Ranking nanobody variants against ribosomal protein bL17

How can a binder cover oily side chains that lie among charged ones, without stranding those charges away from water? That is the problem posed by this largely helical site on large ribosomal subunit protein bL17 from Blochmanniella floridana. All structures and binding outcomes here are computed, not measured.

Target sequence: MKHQKRVLKFNRSGSHRDAMVKNMMIALILNHIIKTTLSKAKILRQFIEPVITRAKINTIANRRLIFAKIRNTDSVIKLFTQIGPHFYDRPGGYTRILKCGFRKGDNAPMAYIELVDRSKLVIKS

Starting nanobody: QLQLVESGGGLVQAGGSMRLSCAASRNITDILMGWHRQAPGKQRELVAHIYRKRTYYADSVKGRFTISRDNTKNTVYLQMNSLKVEDTAVYYCAAERFFHPGEYWGQGTQVTVSS

This is the structural model for those sequences.
Amino acid sequence: MKHQKRVLKFNRSGSHRDAMVKNMMIALILNHIIKTTLSKAKILRQFIEPVITRAKINTIANRRLIFAKIRNTDSVIKLFTQIGPHFYDRPGGYTRILKCGFRKGDNAPMAYIELVDRSKLVIKS
Amino acid sequence: QLQLVESGGGLVQAGGSMRLSCAASRNITDILMGWHRQAPGKQRELVAHIYRKRTYYADSVKGRFTISRDNTKNTVYLQMNSLKVEDTAVYYCAAERFFHPGEYWGQGTQVTVSS
């Protein structure tokens, strides 16, 4: 989600970052946990937490609002049908970042970012 | 536009089982289908819902109730096992299009669980 505060008005790097964050949000929503660099996990947390807060209010307006940001049908469906209700009584802090060493090659610090209490989200379909 | 007809309610003893059905007048493949309930003096609450293959259950019914759907019959079901007196309520079938306006409700079916 791109919040209305501090609209970037910058060059092409902002557009590339927006696409990267969107793809990571989709992956986190669908898989409940992803592995990425620590810096990307921190960025993702900033974007996904407001999205989950919105998803707790399951209205057509919110579904459309979040779809405009994510543009992935299955992710939005899972977000509103399963993830939002899962966190209904939690005021925030829906994600946890767990450091997990360094990537070979460039030695980037790596982390998992996961949805809190994700064991309760695992439903065999 | 979309009409919903619930059936299957009635009287059952605690610990028993019951299956509710909701027949829709049109195709439900791309419809968010749900069961809600309203006990006397309480607000209507979500019990379970299903969209495509994704389901959700309220904590109070998790492990006891199962929502399912048969798209060829345009019908959604609620299998209720290990029923408790606090499950006594009018159960409503609800439908809404996920990305389009329109919310539809059935007339409700009474479920009464006696001790």

Residues are numbered sequentially along each chain, not by an antibody scheme. Every swap is in the binder, whose variable loops are CDR1, CDR2 and CDR3, and target residues are always marked as such. Each trial is made from the running best, initially the starting nanobody, and compared with it.

1. Problem: What does R97I do in CDR3? Solution: Predicted binding is greatly reduced. R97 only grazes target I60 and R63, yet with isoleucine the binder cannot be placed reliably. Such faint contacts do not explain the loss. The start remains the running best.

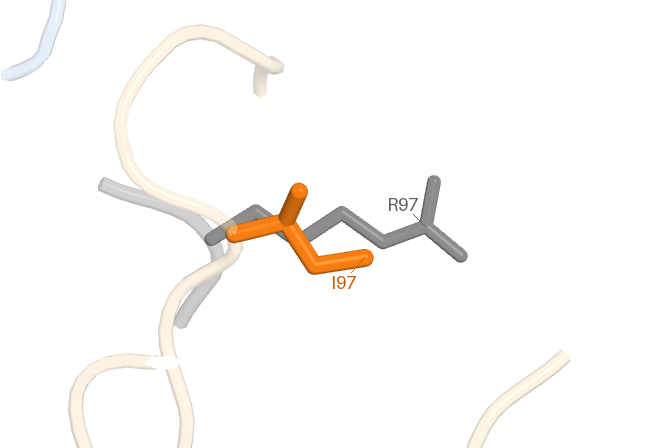
R97I, with no target residue near enough to draw; close-ups show the old side chain in gray, the new in orange and target residues in blue. In every panel, a dashed line is a polar contact in that particular model; some don't hold up in repeat predictions, and the text doesn't count them.

2. Problem: How does F99M, also in CDR3, fare? Solution: It is computed to be highly unfavorable. F99 rests against target F67, T73 and V76, while its backbone hydrogen-bonds to target R64. Methionine gives no dependable pose, suggesting that a flexible hydrophobic chain cannot stand in for the flat ring. F99 stays.

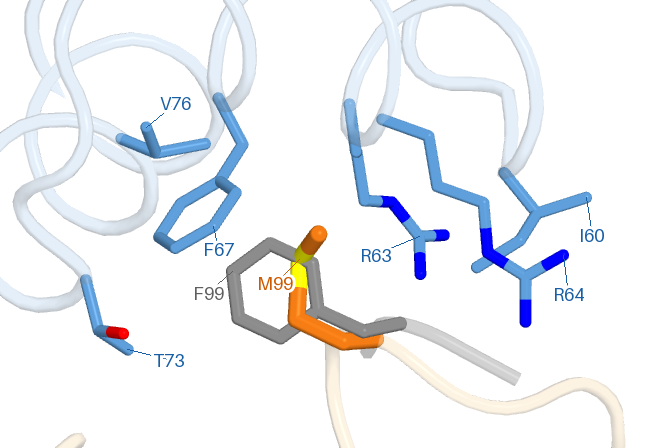
F99M among target R64, F67, T73 and V76.

3. Problem: What follows from enlarging the neighboring ring with F98W? Solution: The modelled interaction gets much weaker. F98 nestles among target R63, V76, I77 and F80, and its backbone hydrogen-bonds to that arginine. The variant's placement is uncertain, perhaps because tryptophan is too bulky for this space. The swap is dropped.

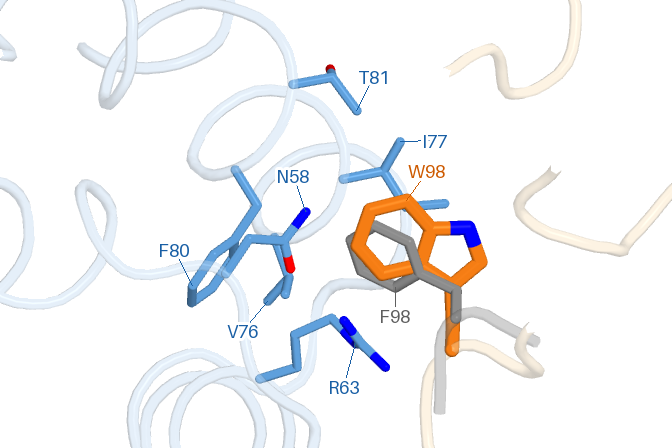
F98W beside target R63, V76, I77 and F80.

4. Problem: What is the effect of H49T in CDR2? Solution: Predicted binding is reduced. H49 lies against target T81 and hydrogen-bonds to its backbone. Threonine may be too short to do the same, although there is no trustworthy pose to confirm this. H49 is retained.

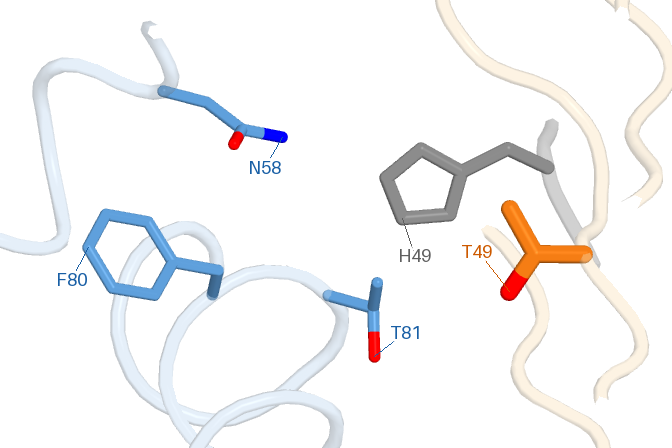
H49T near target N58, F80 and T81.

5. Problem: What happens when F99Y adds a hydroxyl in CDR3? Solution: The swap is predicted to be strongly deleterious. The fit against target F67, T73 and V76 gives way to an uncertain pose. The hydroxyl may crowd this largely nonpolar patch or lack a hydrogen-bond partner there. Phenylalanine is kept.

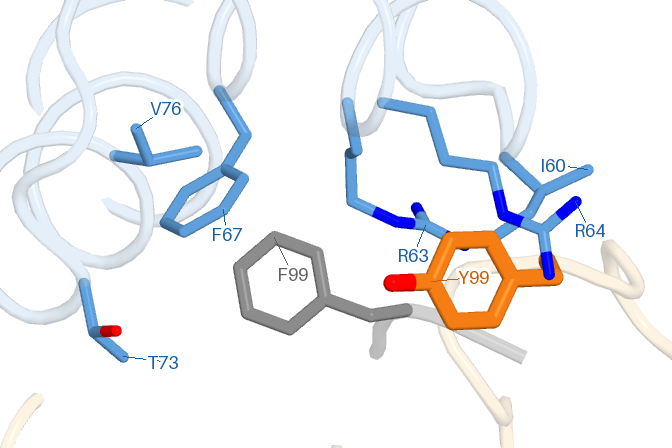
F99Y, laid onto the earlier design's pose, with target R64, F67, T73 and V76.

6. Problem: How do Y56R in CDR2 and F99R in CDR3 fare together? Solution: They are predicted to diminish binding sharply. Y56 originally leans on target P85, and F99 on the patch around target F67; the variant has no reliable placement. Repulsion between R99 and target R63 and R64 is plausible, but neither swap is isolated. Both are discarded.

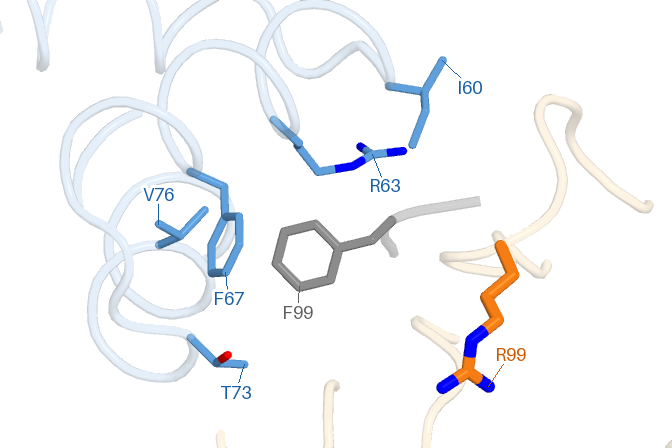
F99R, laid onto the earlier design's pose, with target R63, F67, T73 and V76.

7. Problem: What does L32F do in CDR1? Solution: The modelled interaction gets far weaker. L32 merely brushes target N58 and T81, and phenylalanine leaves the pose in doubt. The contacts offer little explanation, though a larger ring might disturb neighboring binder loops. L32 stays.

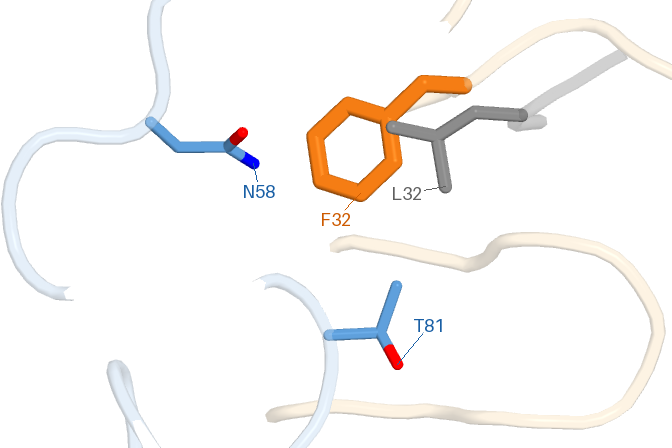
L32F near target N58 and T81.

8. Problem: What comes of pairing R54N in CDR2 with F98Y in CDR3? Solution: Predicted binding is severely reduced, and no convincing pose emerges. Asparagine cannot reproduce the salt bridge from R54 to target D74, while tyrosine brings a polar group to the ring that meets target V76, I77 and F80. Either could contribute. The start is still the running best.

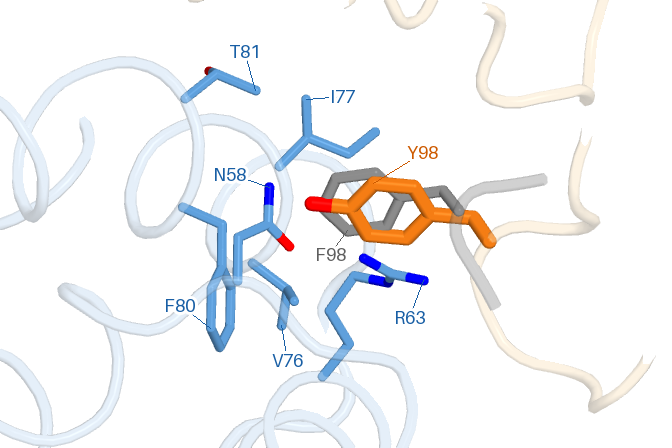
F98Y among target R63, V76, I77 and F80.

9. Problem: How does the design respond to R54F in CDR2? Solution: Predicted binding is essentially unchanged. R54 forms a salt bridge with target D74 and a hydrogen bond with target Q82, but sits near the like charge of target K78. F54 instead lies against target L30, D74 and K78. New packing and relief from repulsion may offset the lost polar bonds. The swap is not adopted.

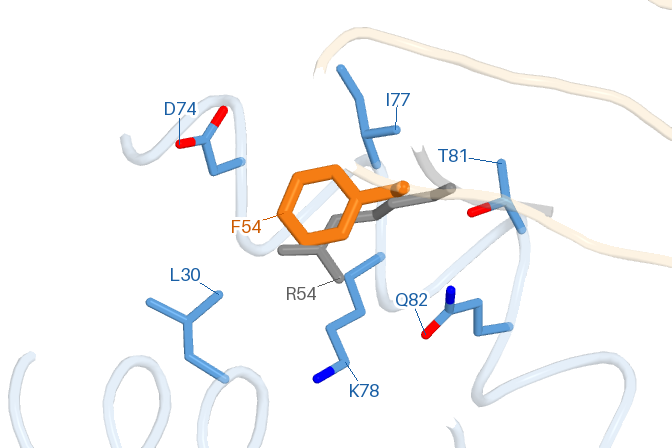
R54F with target L30, D74, K78 and Q82.

10. Problem: What results from combining R54V and Y56G in CDR2? Solution: Predicted binding is improved, and the pose shifts. V54 touches target D74 and K78 without arginine's salt bridge or repulsion. G56 gives up tyrosine's contact with target P85 and only skims target Q82. Smaller residues may let the binder settle differently, but neither swap can be credited alone. Both enter the running best.

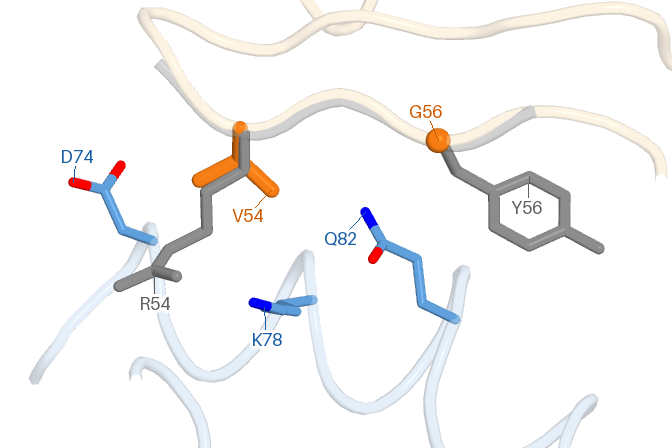
R54V and Y56G, with the old binder laid onto the new pose, beside target D74, K78 and Q82.

11. Problem: What does H100E do in CDR3? Solution: It is predicted to boost binding. Like histidine, glutamate scarcely reaches target I60 and R64, but elsewhere binder D59 gains contact with target V122, and F98 with target T81. Longer-range attraction to the nearby target arginines may help. H100E is carried forward.

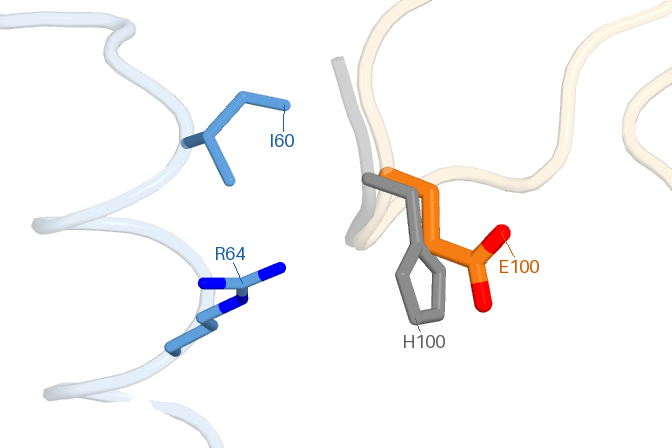
H100E near target I60 and R64.

12. Problem: How does F98Y fare alone in this CDR3? Solution: It is computed to be very unfavorable. F98 now fits among target R63, V76, I77, F80 and T81, whereas tyrosine yields no dependable pose. The hydroxyl alone is enough for the loss, suggesting little tolerance for extra size or polarity. F98 stays.

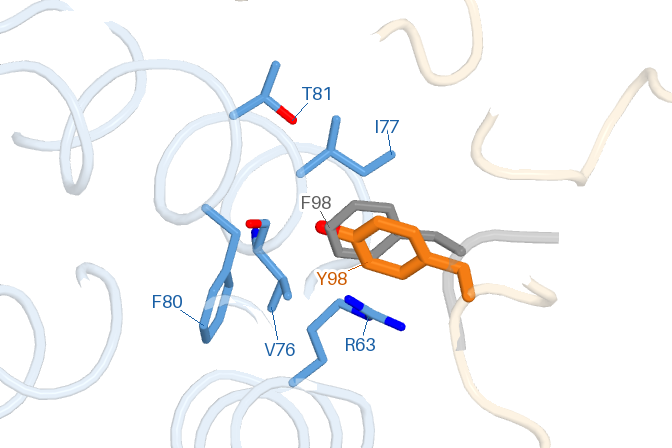
F98Y with target R63, V76, I77, F80 and T81.

13. Problem: What if Y51L in CDR2 accompanies F98Y? Solution: The modelled interaction gets much weaker. In the running best, Y51 spans target T73, D74 and I77; the variant cannot be positioned with confidence. Since F98Y alone causes a large predicted loss, leucine's share is unknown. Neither swap is kept.

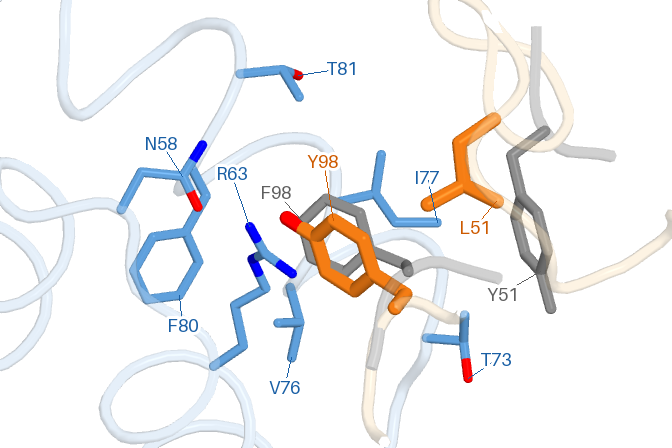
F98Y and Y51L with target R63, T73, V76, I77 and F80.

14. Problem: What is the effect of I50N in CDR2? Solution: The swap is predicted to be beneficial. Neither isoleucine nor asparagine touches the target consistently, so contacts do not account for the gain. An effect on loop shape is possible. I50N joins the running best.

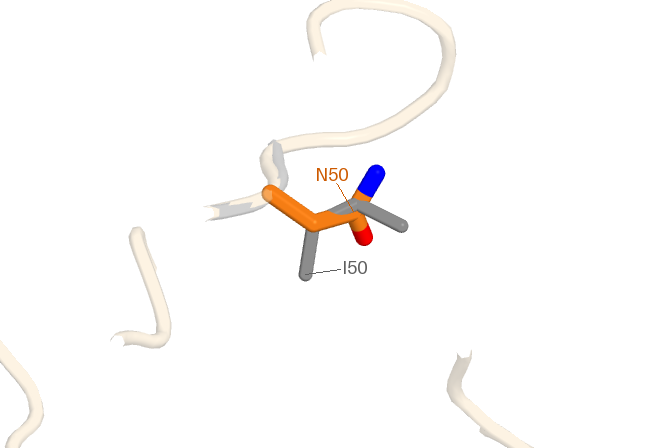
I50N, with no target residue close enough to be drawn.

15. Problem: What follows from F98M in CDR3? Solution: Predicted binding is greatly reduced. Methionine keeps the backbone hydrogen bond to target R63, but of the ring's packing partners only target I77 remains. Binder H49 gains a hydrogen bond to target Q82, while binder K62 loses one to the backbone of target L121. The slimmer side chain probably underfills the space, and it is not adopted.

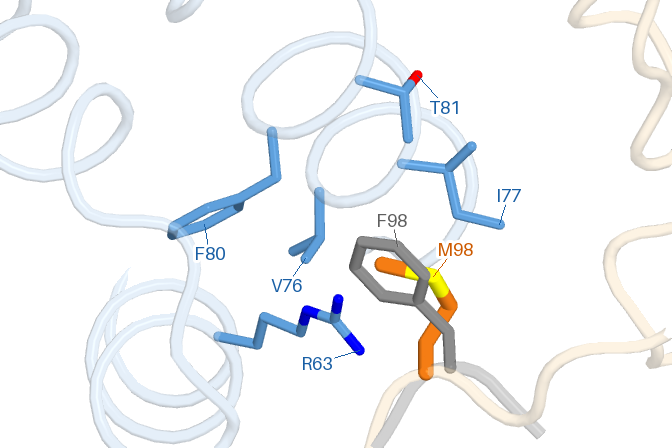
F98M among target R63, V76, I77, F80 and T81.

16. Problem: What happens when E96D shortens a CDR3 side chain? Solution: The swap is predicted to be about neutral. Both acids form a salt bridge with target R63, so charge appears to matter more here than exact reach. The running best keeps E96.

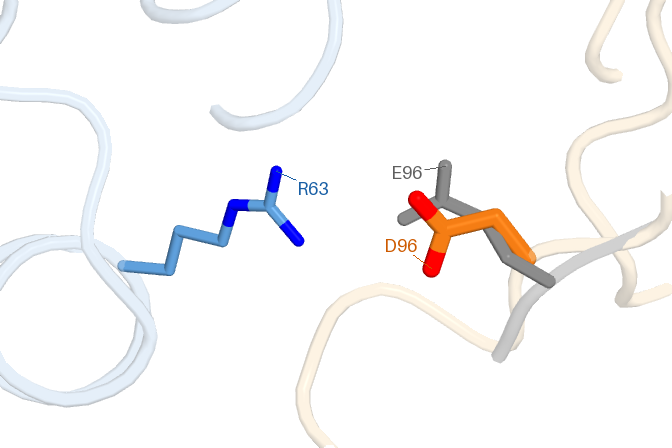
E96D beside target R63.

17. Problem: How do L32Y in CDR1 and F98I in CDR3 fare together? Solution: They are predicted to diminish binding greatly. Y32 adds target T81 to leucine's contact with target I77. I98 keeps the backbone hydrogen bond and meets target T73 and I77, but loses packing against target R63, V76, F80 and T81. Binder P101 gains target I60, while binder D59 and K62 release target V122 and L121. Loss of the ring is a plausible cause, though not isolated here. Both swaps are dropped.

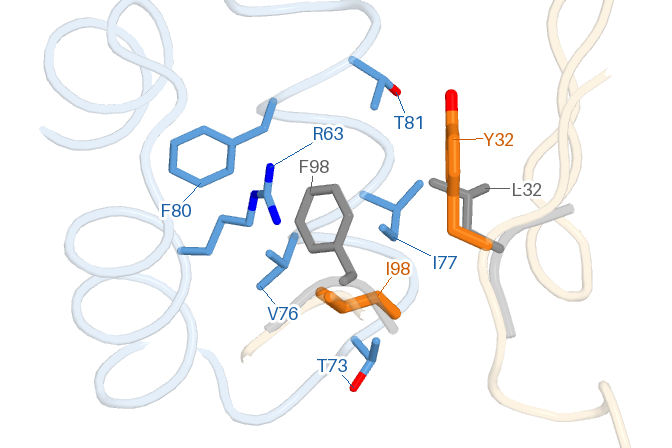
F98I and L32Y with target R63, T73, I77, F80 and T81.

18. Problem: What do Y51I and R52K do in CDR2? Solution: The pair is computed to be strongly unfavorable. K52 touches target D74 as arginine does, but I51 holds only target I77, losing target T73 and D74. F99 also parts from target T73. This points toward position 51 without excluding a role for R52K. The running best stands.

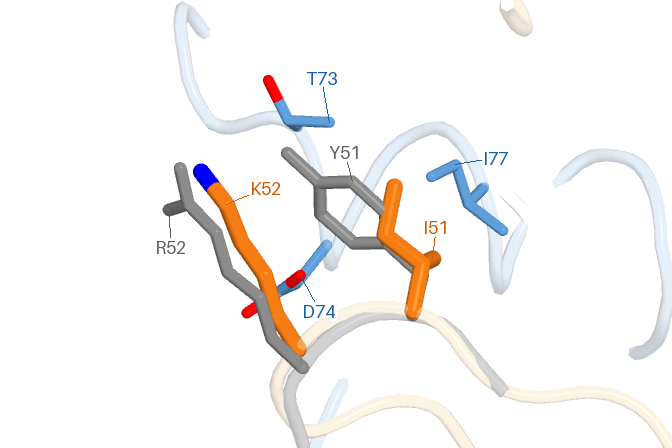
Y51I and R52K near target T73, D74 and I77.

19. Problem: What comes of L32Q in CDR1 with Y51F in CDR2? Solution: The modelled interaction gets far weaker. Q32 only grazes target I77 and T81, whereas leucine rests on the former, and F51 keeps target I77 but loses target T73 and D74. Binder R52 gains target T73, and binder K53 gains packing and a backbone hydrogen bond with target D74. However, F98 loses target F80 and T81, and binder K62 its bond to target L121. Either the missing hydroxyl or glutamine's polarity could be responsible. Neither swap is kept.

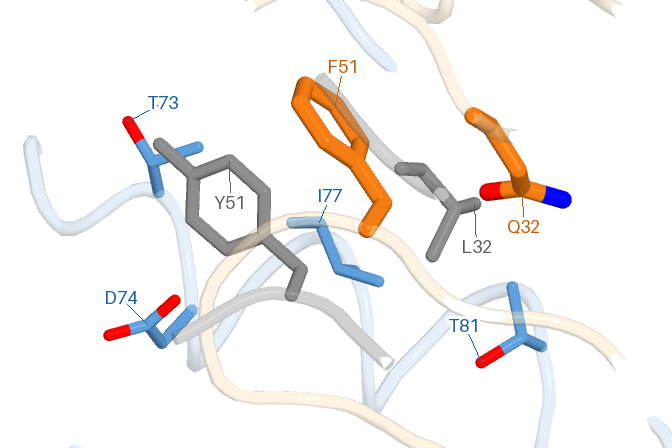
Y51F and L32Q with target T73, D74, I77 and T81.

The best design overall carries I50N, R54V, Y56G and H100E. Its predicted binding is greatly improved over the start, and its interface is modelled with confidence.

Final sequence: QLQLVESGGGLVQAGGSMRLSCAASRNITDILMGWHRQAPGKQRELVAHNYRKVTGYADSVKGRFTISRDNTKNTVYLQMNSLKVEDTAVYYCAAERFFEPGEYWGQGTQVTVSS

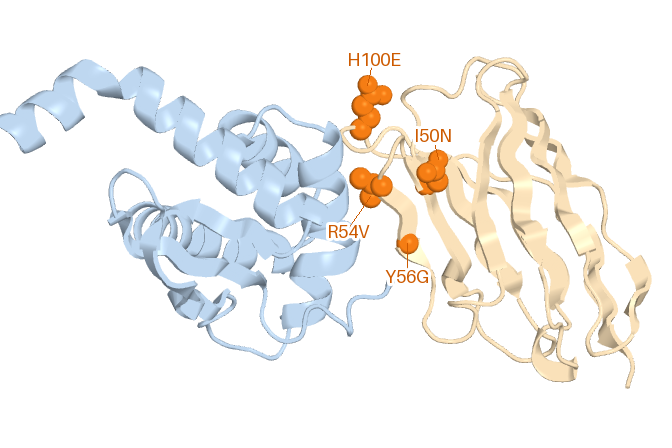
The whole final complex, with the target pale blue, the binder pale orange and the side chains that differ from the start as orange spheres.

What does this target want from a binder? The predictions favor phenylalanine at both 98 and 99, covering target F67, T73, V76, I77, F80 and T81, with backbone hydrogen bonds to target R63 and R64. Nearby they favor negative charge: either acid at 96 to pair with target R63, and glutamate over histidine at 100.

In CDR2, the predictions favor histidine at 49, asparagine at 50, and valine at 54 together with glycine at 56. Y51 and R52 around target D74 appear worth keeping, although that evidence comes only from paired swaps. The final model also holds the target's L121 to I123 stretch through binder L46, H49, Y57, D59 and K62.

The predictions argue most consistently against larger, more polar or nonaromatic replacements for the phenylalanines at 98 and 99. They also disfavor phenylalanine at 32 and isoleucine at 97, so a position with only light target contact should not be assumed free to change.